Nanobody substitutions against a Peptostreptococcaceae sigma factor

The site on this Peptostreptococcaceae sigma factor posed a problem of mixed chemistry. Its helices displayed aliphatic and aromatic side chains among several acidic ones, next to a basic loop. A binder had to cover the nonpolar surface without stripping water from charges that it could not pair.

Target sequence, possibly one domain of the protein: MQDTLIIKYIKKRKQEGIEMLIDKYSGLIASIVRNNLGKLTNYEEECVSDVFLAIWDNIEYFEKDKNTFKNWICVIAQYKAINYKKKYLEILIHLK

Starting nanobody (VHH): EVQLVESGGGLVQAGGSLRLSCVASGINSGLKFMAWYRQPPGNERDWVATIYGGRTRYADSVKGRFTVSRDNAKNTLYLQMNSLEPEDTATYYCWDIMRRIWGQGTLVTVSS

Predicted starting complex, target first:
């Protein structure tokens, strides 16, 4: 029920939608990002923000018949965190 | 402590332009994920634009007329509004999405 309302409000670009999303899912998103970034802790906030932007931009592509909203969010968070790790691994290897 | 203050609103004739500013105080990390909303008299707040990094998104009703930009050195978000129409009359708010902080708003009145 609450996920349906979150999705509806984000599709309508209502601020309540993103506020409810943050309230319900920011902890899960942060946990996924942190677990994937490991020692790259300085990039956690940027990555979490990029996850929320991705949800905002792509909400029209969520299909409730094919996935739960929670699982869809988790996939986005993992994808973003892995890409951040790849991007900034070059910083660590740059010392070569 | 963290505050957003909008300015630059006023009375303008249809077809005119205004530039709104949103200055953030009490933060040092810059403006990252920000939005502009507007509230027409007697109506709900409507989304206008979103900015994150170098990416911007606009409501269809303002696309091509409004431009969001950011000056991180000044912790300032801008909304350049061109070709204004009476339907653009509203109180305009900036919003720090992740901090969930709204400014107090700046009134834009567009007369015909």
């Amino acid at each position: 029920m609450q996920d349906t309302l979150i999705i509806k409000y984000i599709k309508k670009r209502k601020q309540e939608g993103i506020e409810m999303l943050i309230d319900k899912y920011s902890g899960l998103i942060a946990s996924i990002v942190r677990n994937n970034l490991g020692k790259l802790t300085n990039y956690e906030e940027e990555c979490v923000s990029d996850v929320f932007l991705a949800i905002w931009d792509n909400i029209e592509y969520f299909e409730k018949d094919k996935n739960t909203f929670k699982n869809w969010i988790c996939v986005i968070a993992q994808y973003k965190a892995i890409n951040y790790k790849k991007k900034y691994l070059e910083i660590l290897i740059h010392l070569k | 402590e963290v505050q957003l203050v909008e300015s630059g609103g006023g009375l303008v004739q249809a077809g005119g332009s205004l530039r709104l500013s949103c200055v953030a105080s009490g933060i040092n990390s810059g403006l990252k994920f920000m939005a502009w909303y507007r509230q027409p008299p007697g109506n709900e707040r409507d989304w206008v634009a979103t900015i994150y990094g170098g990416r911007t998104r606009y409501a269809d009703s303002v696309k091509g007329r409004f431009t969001v930009s950011r000056d991180n050195a000044k912790n300032t978000l801008y909304l350049q509004m061109n070709s204004l129409e009476p339907e653009d009359t509203a109180t305009y708010y900036c919003w720090d999405i992740m901090r969930r902080i709204w400014g107090q708003g700046t009134l834009v009145t567009v007369s015909s």

All structures and effects described here came from a structure prediction model, and no binding was measured. Residues were numbered sequentially along each chain, not by an antibody scheme. The starting nanobody met the target with its three binding loops (CDR1, CDR2 and CDR3) and part of its framework.

1. The first mutant carried methionine in place of Phe33 in CDR1 and glutamine in place of Arg100 in CDR3. Phe33 had rested on target Phe52 and Leu53, while Arg100 had lain against target Glu19 and Ile22 and formed a salt bridge with Asp23. The mutant was predicted to bind worse than the starting design. It could not be placed reliably on the target, and neither substitution could be singled out.

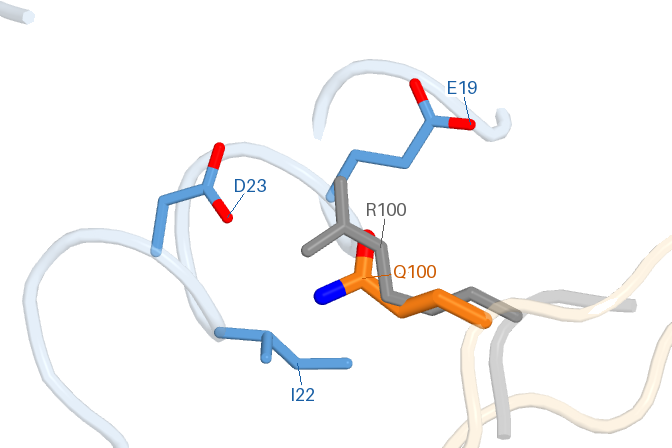
Glutamine in place of Arg100 near target Glu19, Ile22 and Asp23, with the old side chain gray, the new one orange and target residues blue. Throughout, dashed lines are the polar contacts of just the one model drawn; a bond that most other predictions lack is treated as absent in the text.

2. CDR2 received histidine in place of Tyr52 and glutamine in place of Arg55, and CDR3 leucine in place of Trp95. Tyr52 had touched target Asp50 and Leu53 and hydrogen-bonded to the Glu46 backbone. Arg55 had sat near the like-charged target Lys80, and Trp95 had covered target Gln15, Ile18 and Glu19. The combination was predicted to be tolerated, but was not kept. His52 met target Ser49, Asp50 and Leu53, Gln55 reached Leu53, and Leu95 found no lasting partner. Relief of repulsion may have offset lost packing.

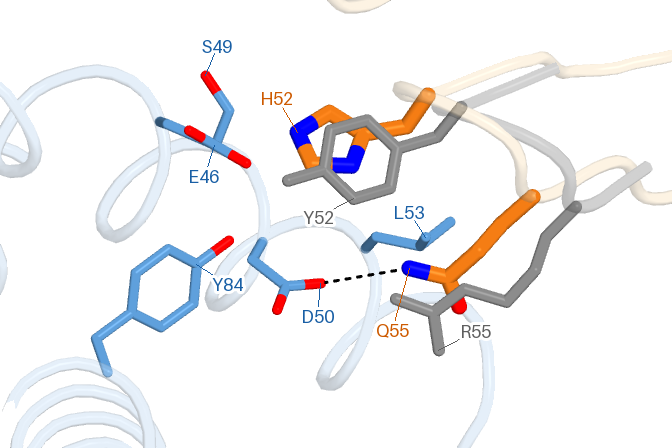
Histidine in place of Tyr52 and glutamine in place of Arg55, with target Glu46, Ser49, Asp50 and Leu53.

3. Histidine went in place of Arg57 in CDR2, which had paired with target Asp57, and serine in place of Met98 in CDR3, which had touched target Ser49 and Phe52. The predicted effect was negative. No dependable binding geometry emerged, though losing either a charge pair or nonpolar bulk could have been responsible.

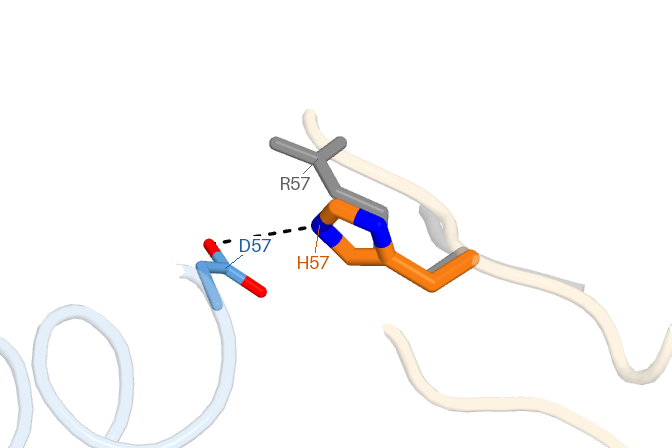
Histidine in place of Arg57, beside target Asp57.

4. Histidine in place of Arg57 returned, with histidine in place of Lys32 in CDR1 and asparagine in place of Met98. Arg57 and Lys32 had formed salt bridges with target Asp57 and Glu46 respectively, and Met98 had met target Ser49 and Phe52. This set was predicted to be damaging, and its placement was uncertain. Histidine, being mostly neutral, was perhaps a poor partner for those carboxylates.

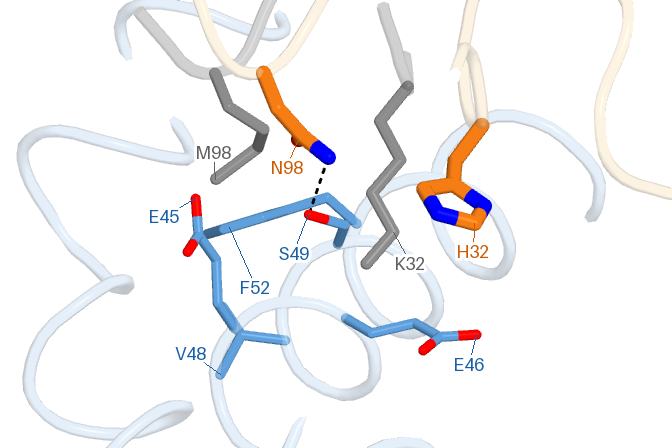
Asparagine in place of Met98 and histidine in place of Lys32, with target Glu45, Glu46, Ser49 and Phe52.

5. Methionine in place of Phe33 was paired with tyrosine in place of Trp95. The former ring had contacted target Phe52 and Leu53, the latter Gln15, Ile18 and Glu19. Predicted binding was about unchanged, and the starting design stayed. Met33 preserved both contacts, while Tyr95 touched target Gln15 and hydrogen-bonded to Glu19, possibly compensating for its smaller ring.

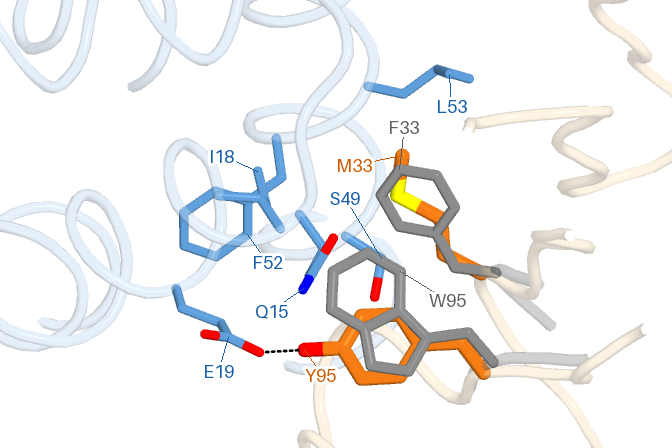
Tyrosine in place of Trp95 and methionine in place of Phe33, with target Gln15, Glu19, Phe52 and Leu53.

6. Tryptophan in place of Phe33 altered only the ring lying against target Phe52 and Leu53. The substitution was predicted to be advantageous, and this mutant became the best design so far. Trp33 rested on target Phe52 but no longer on Leu53. The broader ring may have covered nonpolar surface better, though the contacts alone did not explain the gain.

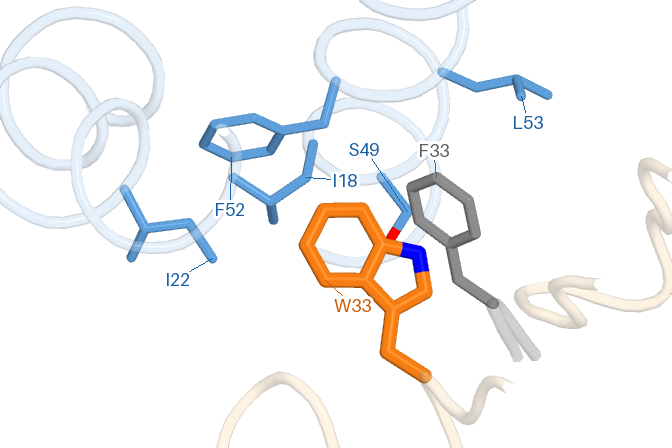
Tryptophan in place of Phe33, with target Ile18, Ile22, Phe52 and Leu53.

7. Leucine was then put in place of Trp33, the neighbor of target Phe52. The result was a predicted loss against the best design so far. Leu33 only grazed target Ser49 and Phe52, suggesting that in this background the smaller side chain left useful space unfilled.

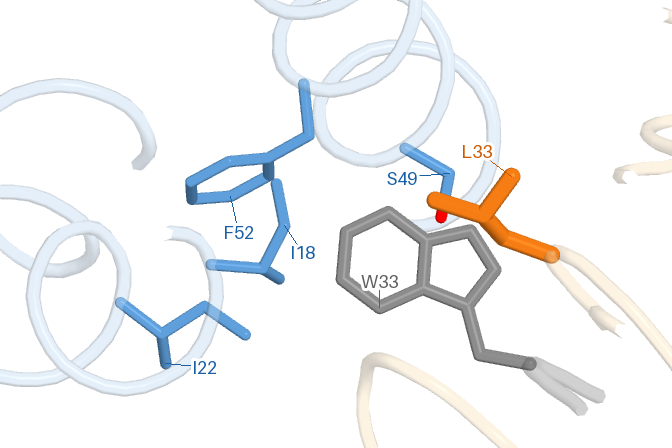
Leucine in place of Trp33, with target Ile18, Ile22, Ser49 and Phe52.

8. This mutant had leucine in place of Tyr52, which had been touching target Ser49 and Leu53, and glycine in place of Arg100, which had met target Glu19 and paired with Asp23. It was predicted to bind far worse, with no trustworthy arrangement of the complex. Loss of the CDR2 ring or a more flexible CDR3 backbone might have contributed.

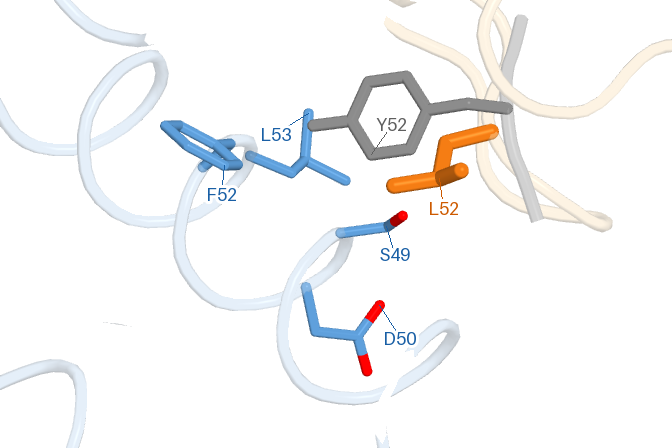
Leucine in place of Tyr52, with target Ser49, Asp50, Phe52 and Leu53.

9. Glutamate in place of Ile97 changed a CDR3 residue that had only brushed target Ile18 and Ile22. On its own, this was expected to hurt severely. The new contacts could not be established, but a plausible cause was the cost of putting a carboxylate beside two isoleucines and near the target's acidic Glu19.

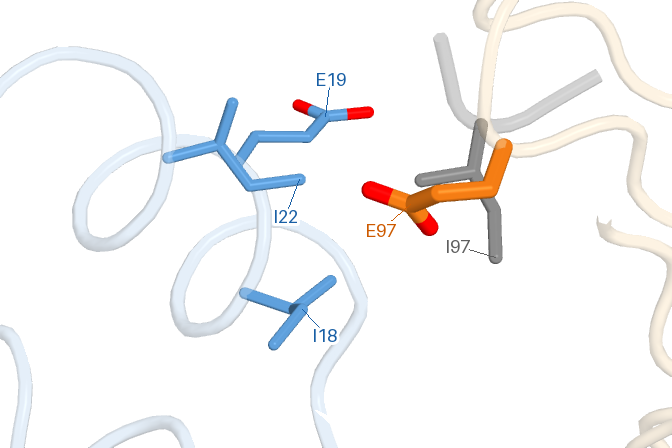
Glutamate in place of Ile97, with target Ile18, Glu19 and Ile22.

10. Arginine in place of Trp33, tyrosine in place of Ile97 and lysine in place of Arg100 came together. On the target, Trp33 had contacted Phe52, Ile97 had skimmed Ile18 and Ile22, and Arg100 had engaged Glu19 and Asp23. A large predicted loss followed, and the binder's position was unresolved. Charge against the nonpolar patch or crowding at position 97 were possible causes.

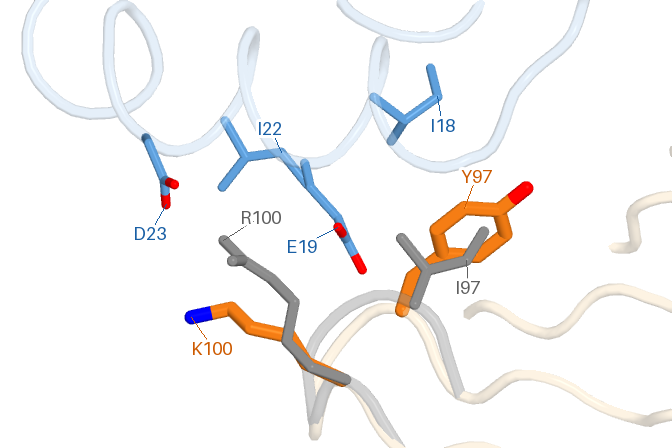
Lysine in place of Arg100 and tyrosine in place of Ile97, laid onto the earlier design's pose, with target Ile18, Glu19, Ile22 and Asp23.

11. CDR2 took leucine in place of Thr50, which had lacked a steady contact, and phenylalanine in place of Tyr52, which had touched target Ser49 and Leu53. The predicted effect was strongly positive, and both were carried forward. Leu50 reached target Trp56, and binder Phe52 lay against target Phe52 and Leu53. Trp33 also gained a hydrogen bond to target Ser49, and Arg55 a salt bridge to target Glu46. Exchanging two hydroxyl-bearing residues for hydrocarbons probably suited this nonpolar helix face, although their shares were not separated.

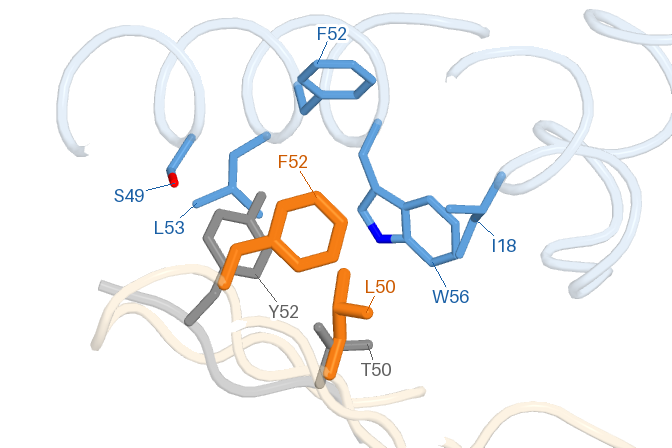
Phenylalanine in place of Tyr52 and leucine in place of Thr50, with target Phe52, Leu53 and Trp56.

12. Tyrosine was tried in place of Arg55 and isoleucine in place of Arg57. Arg55 had formed salt bridges with target Glu46 and Asp50 and a hydrogen bond with Tyr84, Arg57 had paired with target Asp57, and both had touched Leu53. The pair was predicted to be damaging. Tyr55 hydrogen-bonded to target Glu46 and Tyr84, and Ile57 met target Leu53 and Trp56, but these contacts apparently did not repay the lost salt bridges.

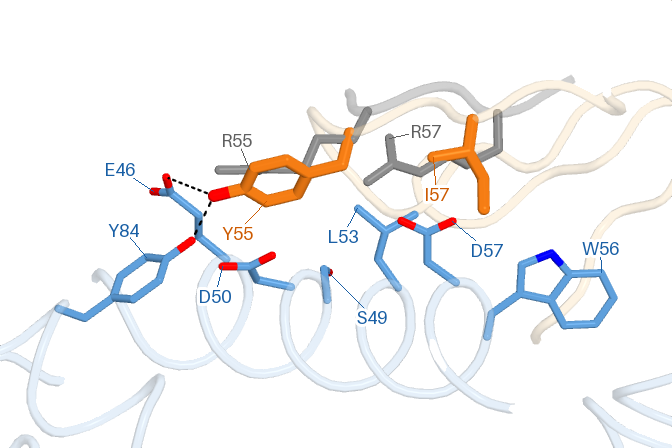
Tyrosine in place of Arg55 and isoleucine in place of Arg57, with target Glu46, Asp50, Trp56, Asp57 and Tyr84.

13. Tyrosine in place of Leu50, the partner of target Trp56, accompanied glutamine in place of Arg100, the partner of target Glu19 and Asp23. This mutant was predicted to bind much worse. Tyr50 contacted target Leu53 and Trp56 and hydrogen-bonded to Asp57, while Gln100 hardly reached the target. Trp33 lost its hold on target Ile22 and its hydrogen bond to Ser49, so the bulky tyrosine may have shifted the neighboring interface.

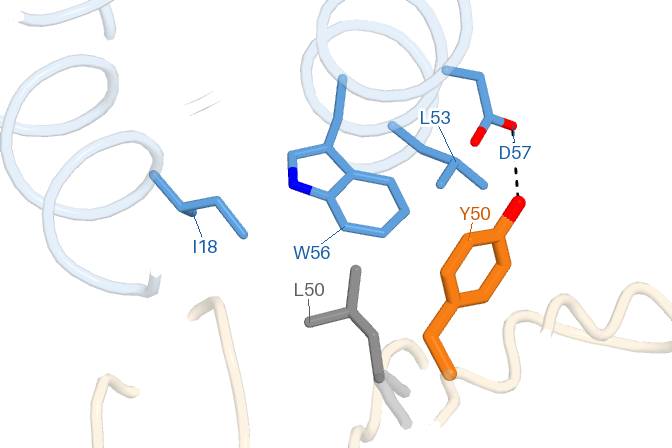
Tyrosine in place of Leu50, with target Ile18, Leu53, Trp56 and Asp57.

14. Threonine went back in place of Leu50, beside target Trp56, with lysine in place of Arg55, which had engaged target Glu46, Asp50, Leu53 and Tyr84. Together they were expected to hurt. Thr50 scarcely met Trp56, Lys55 retained only target Asp50 and Leu53, and the Phe52 rings of binder and target parted. Thinner nonpolar packing seemed a likely cause, though the lysine's part was not isolated.

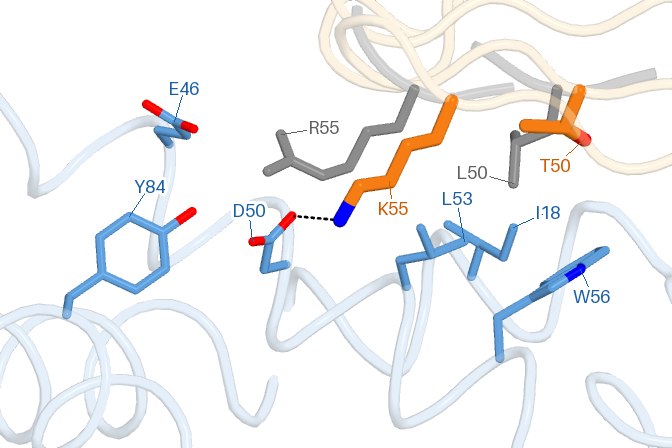
Lysine in place of Arg55 and threonine in place of Leu50, with target Glu46, Asp50, Leu53 and Trp56.

15. Arginine in place of Gly53 added a side chain where CDR2 had lightly touched target Ser49. The predicted effect was neutral, and glycine stayed. Arg53 lay against Ser49 and formed a salt bridge with target Glu45, but Lys32 lost its packing against that glutamate and Met98 its contact with target Ile22. The new interactions may simply have replaced old ones.

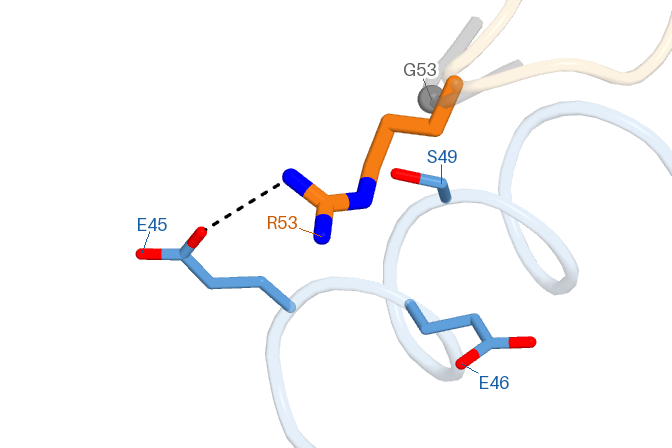
Arginine in place of Gly53, with target Glu45, Glu46 and Ser49.

16. Asparagine in place of Arg100 changed only the residue that had rested on target Glu19 and paired with Asp23. It was predicted to be tolerated, though it was not adopted. Asn100 made just a glancing contact with Glu19. The salt bridge therefore seemed dispensable here, which cautioned against blaming its removal for the earlier losses.

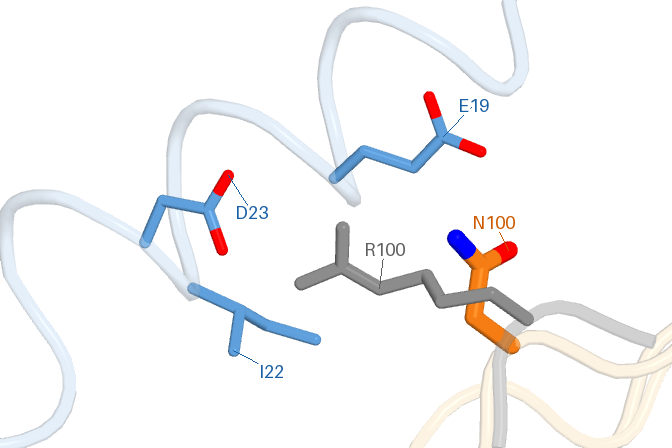
Asparagine in place of Arg100, with target Glu19, Ile22 and Asp23.

17. This mutant combined glycine in place of Lys32, leucine in place of Trp33 and lysine in place of Arg55. On the target, Lys32 had paired with Glu45, Trp33 had contacted Ile22, Val48, Ser49 and Phe52, and Arg55 had engaged Glu46, Asp50, Leu53 and Tyr84. A predicted gain made it the best design so far. Gly32 had no stable contact, Leu33 only brushed the surface, and Lys55 held target Asp50 and Leu53 while lying near Lys80. Elsewhere, framework Arg45 met target Gln15, framework Asp46 paired with target Lys14, and binder Phe52 traded target Phe52 for Glu46. The local contacts did not explain the gain. Since leucine at 33 had been unfavorable alone, the binder may have settled differently in this background.

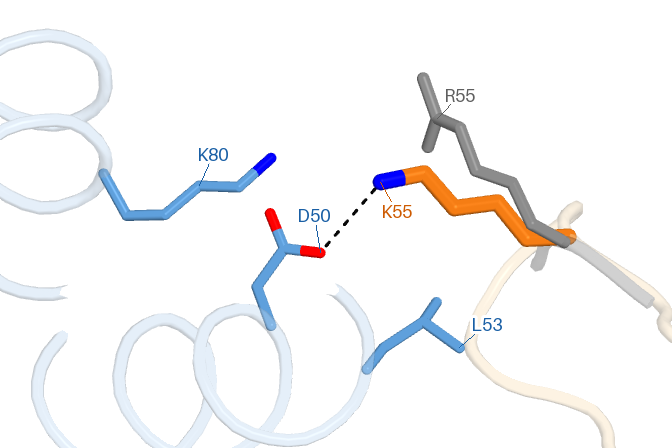
Lysine in place of Arg55, the old binder laid onto the new pose, with target Asp50, Leu53 and Lys80.

18. CDR2 received aspartate in place of Leu50, arginine in place of Lys55 and tyrosine in place of Arg57. Leu50 had touched target Trp56, and the two basic residues had paired with target Asp50 and Asp57. The set was predicted to be severely damaging and gave no reliable complex. An acid beside Trp56 and the removal of the charge facing Asp57 were both plausible causes.

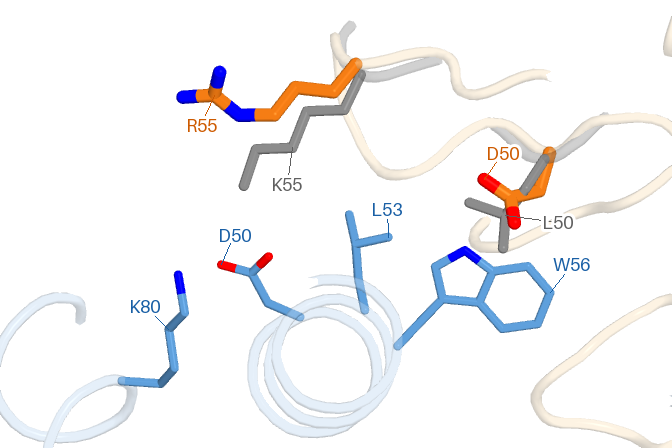
Arginine in place of Lys55 and aspartate in place of Leu50, laid onto the earlier design's pose, with target Asp50, Leu53, Trp56 and Lys80.

19. CDR3 took glutamine in place of Ile97, which had skimmed target Ile18 and Ile22, and serine in place of Arg100, which had touched target Ile22 and paired with Asp23. The predicted loss was large, and the binding geometry remained uncertain. As with glutamate, a polar side chain at 97 may have suited the isoleucines poorly, but the serine could also have mattered.

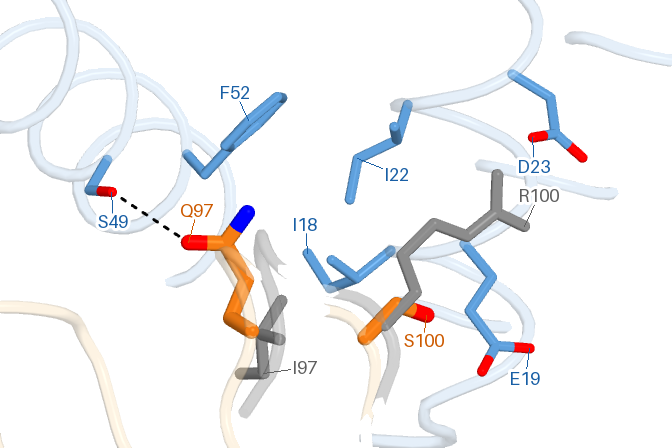
Glutamine in place of Ile97 and serine in place of Arg100, with target Ile18, Glu19, Ile22 and Asp23.

The best design overall was mutant 17: EVQLVESGGGLVQAGGSLRLSCVASGINSGLGLMAWYRQPPGNERDWVALIFGGKTRYADSVKGRFTVSRDNAKNTLYLQMNSLEPEDTATYYCWDIMRRIWGQGTLVTVSS

It differed from the start by Gly32, Leu33, Leu50, Phe52 and Lys55. It was predicted to bind far better than the starting nanobody, and its interface was modelled with confidence.

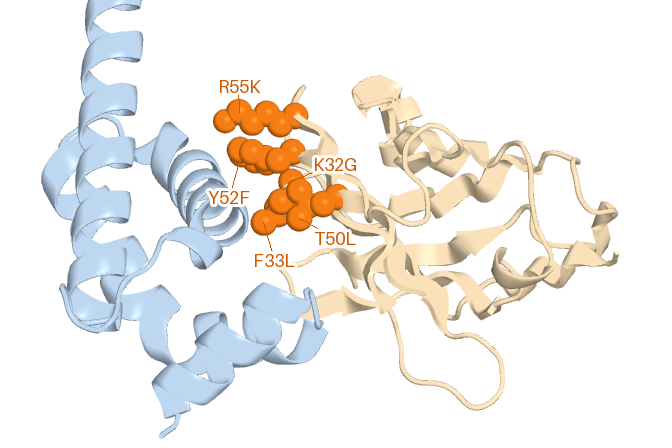
The final complex, with the target pale blue, the binder pale orange and the side chains that differ from the start as orange spheres.

The predictions favored a CDR2 with a nonpolar center and basic edges: binder Leu50 and Phe52 against target Trp56 and Leu53, with Lys55 and Arg57 facing target Asp50 and Asp57. In CDR3 they favored keeping Ile97 near target Ile18 and Ile22, despite its light contact, and probably Met98 against target Phe52. Binder Tyr37, Glu44, Arg45, Asp46, Trp47 and Trp102 held the target's Arg13 to Gln15 stretch, though these framework positions were never varied. Binder Trp95 and Arg100 accepted some replacements, and the preferred size of the nonpolar residue at 33 seemed to depend on its surroundings. The clearest thing to avoid was an acid at binder position 97. On the weaker evidence of combined substitutions, the predictions also disfavored polar or bulky residues at 50 and 97, small polar residues at 98, a charge at 33 and removal of the positive charge at 57.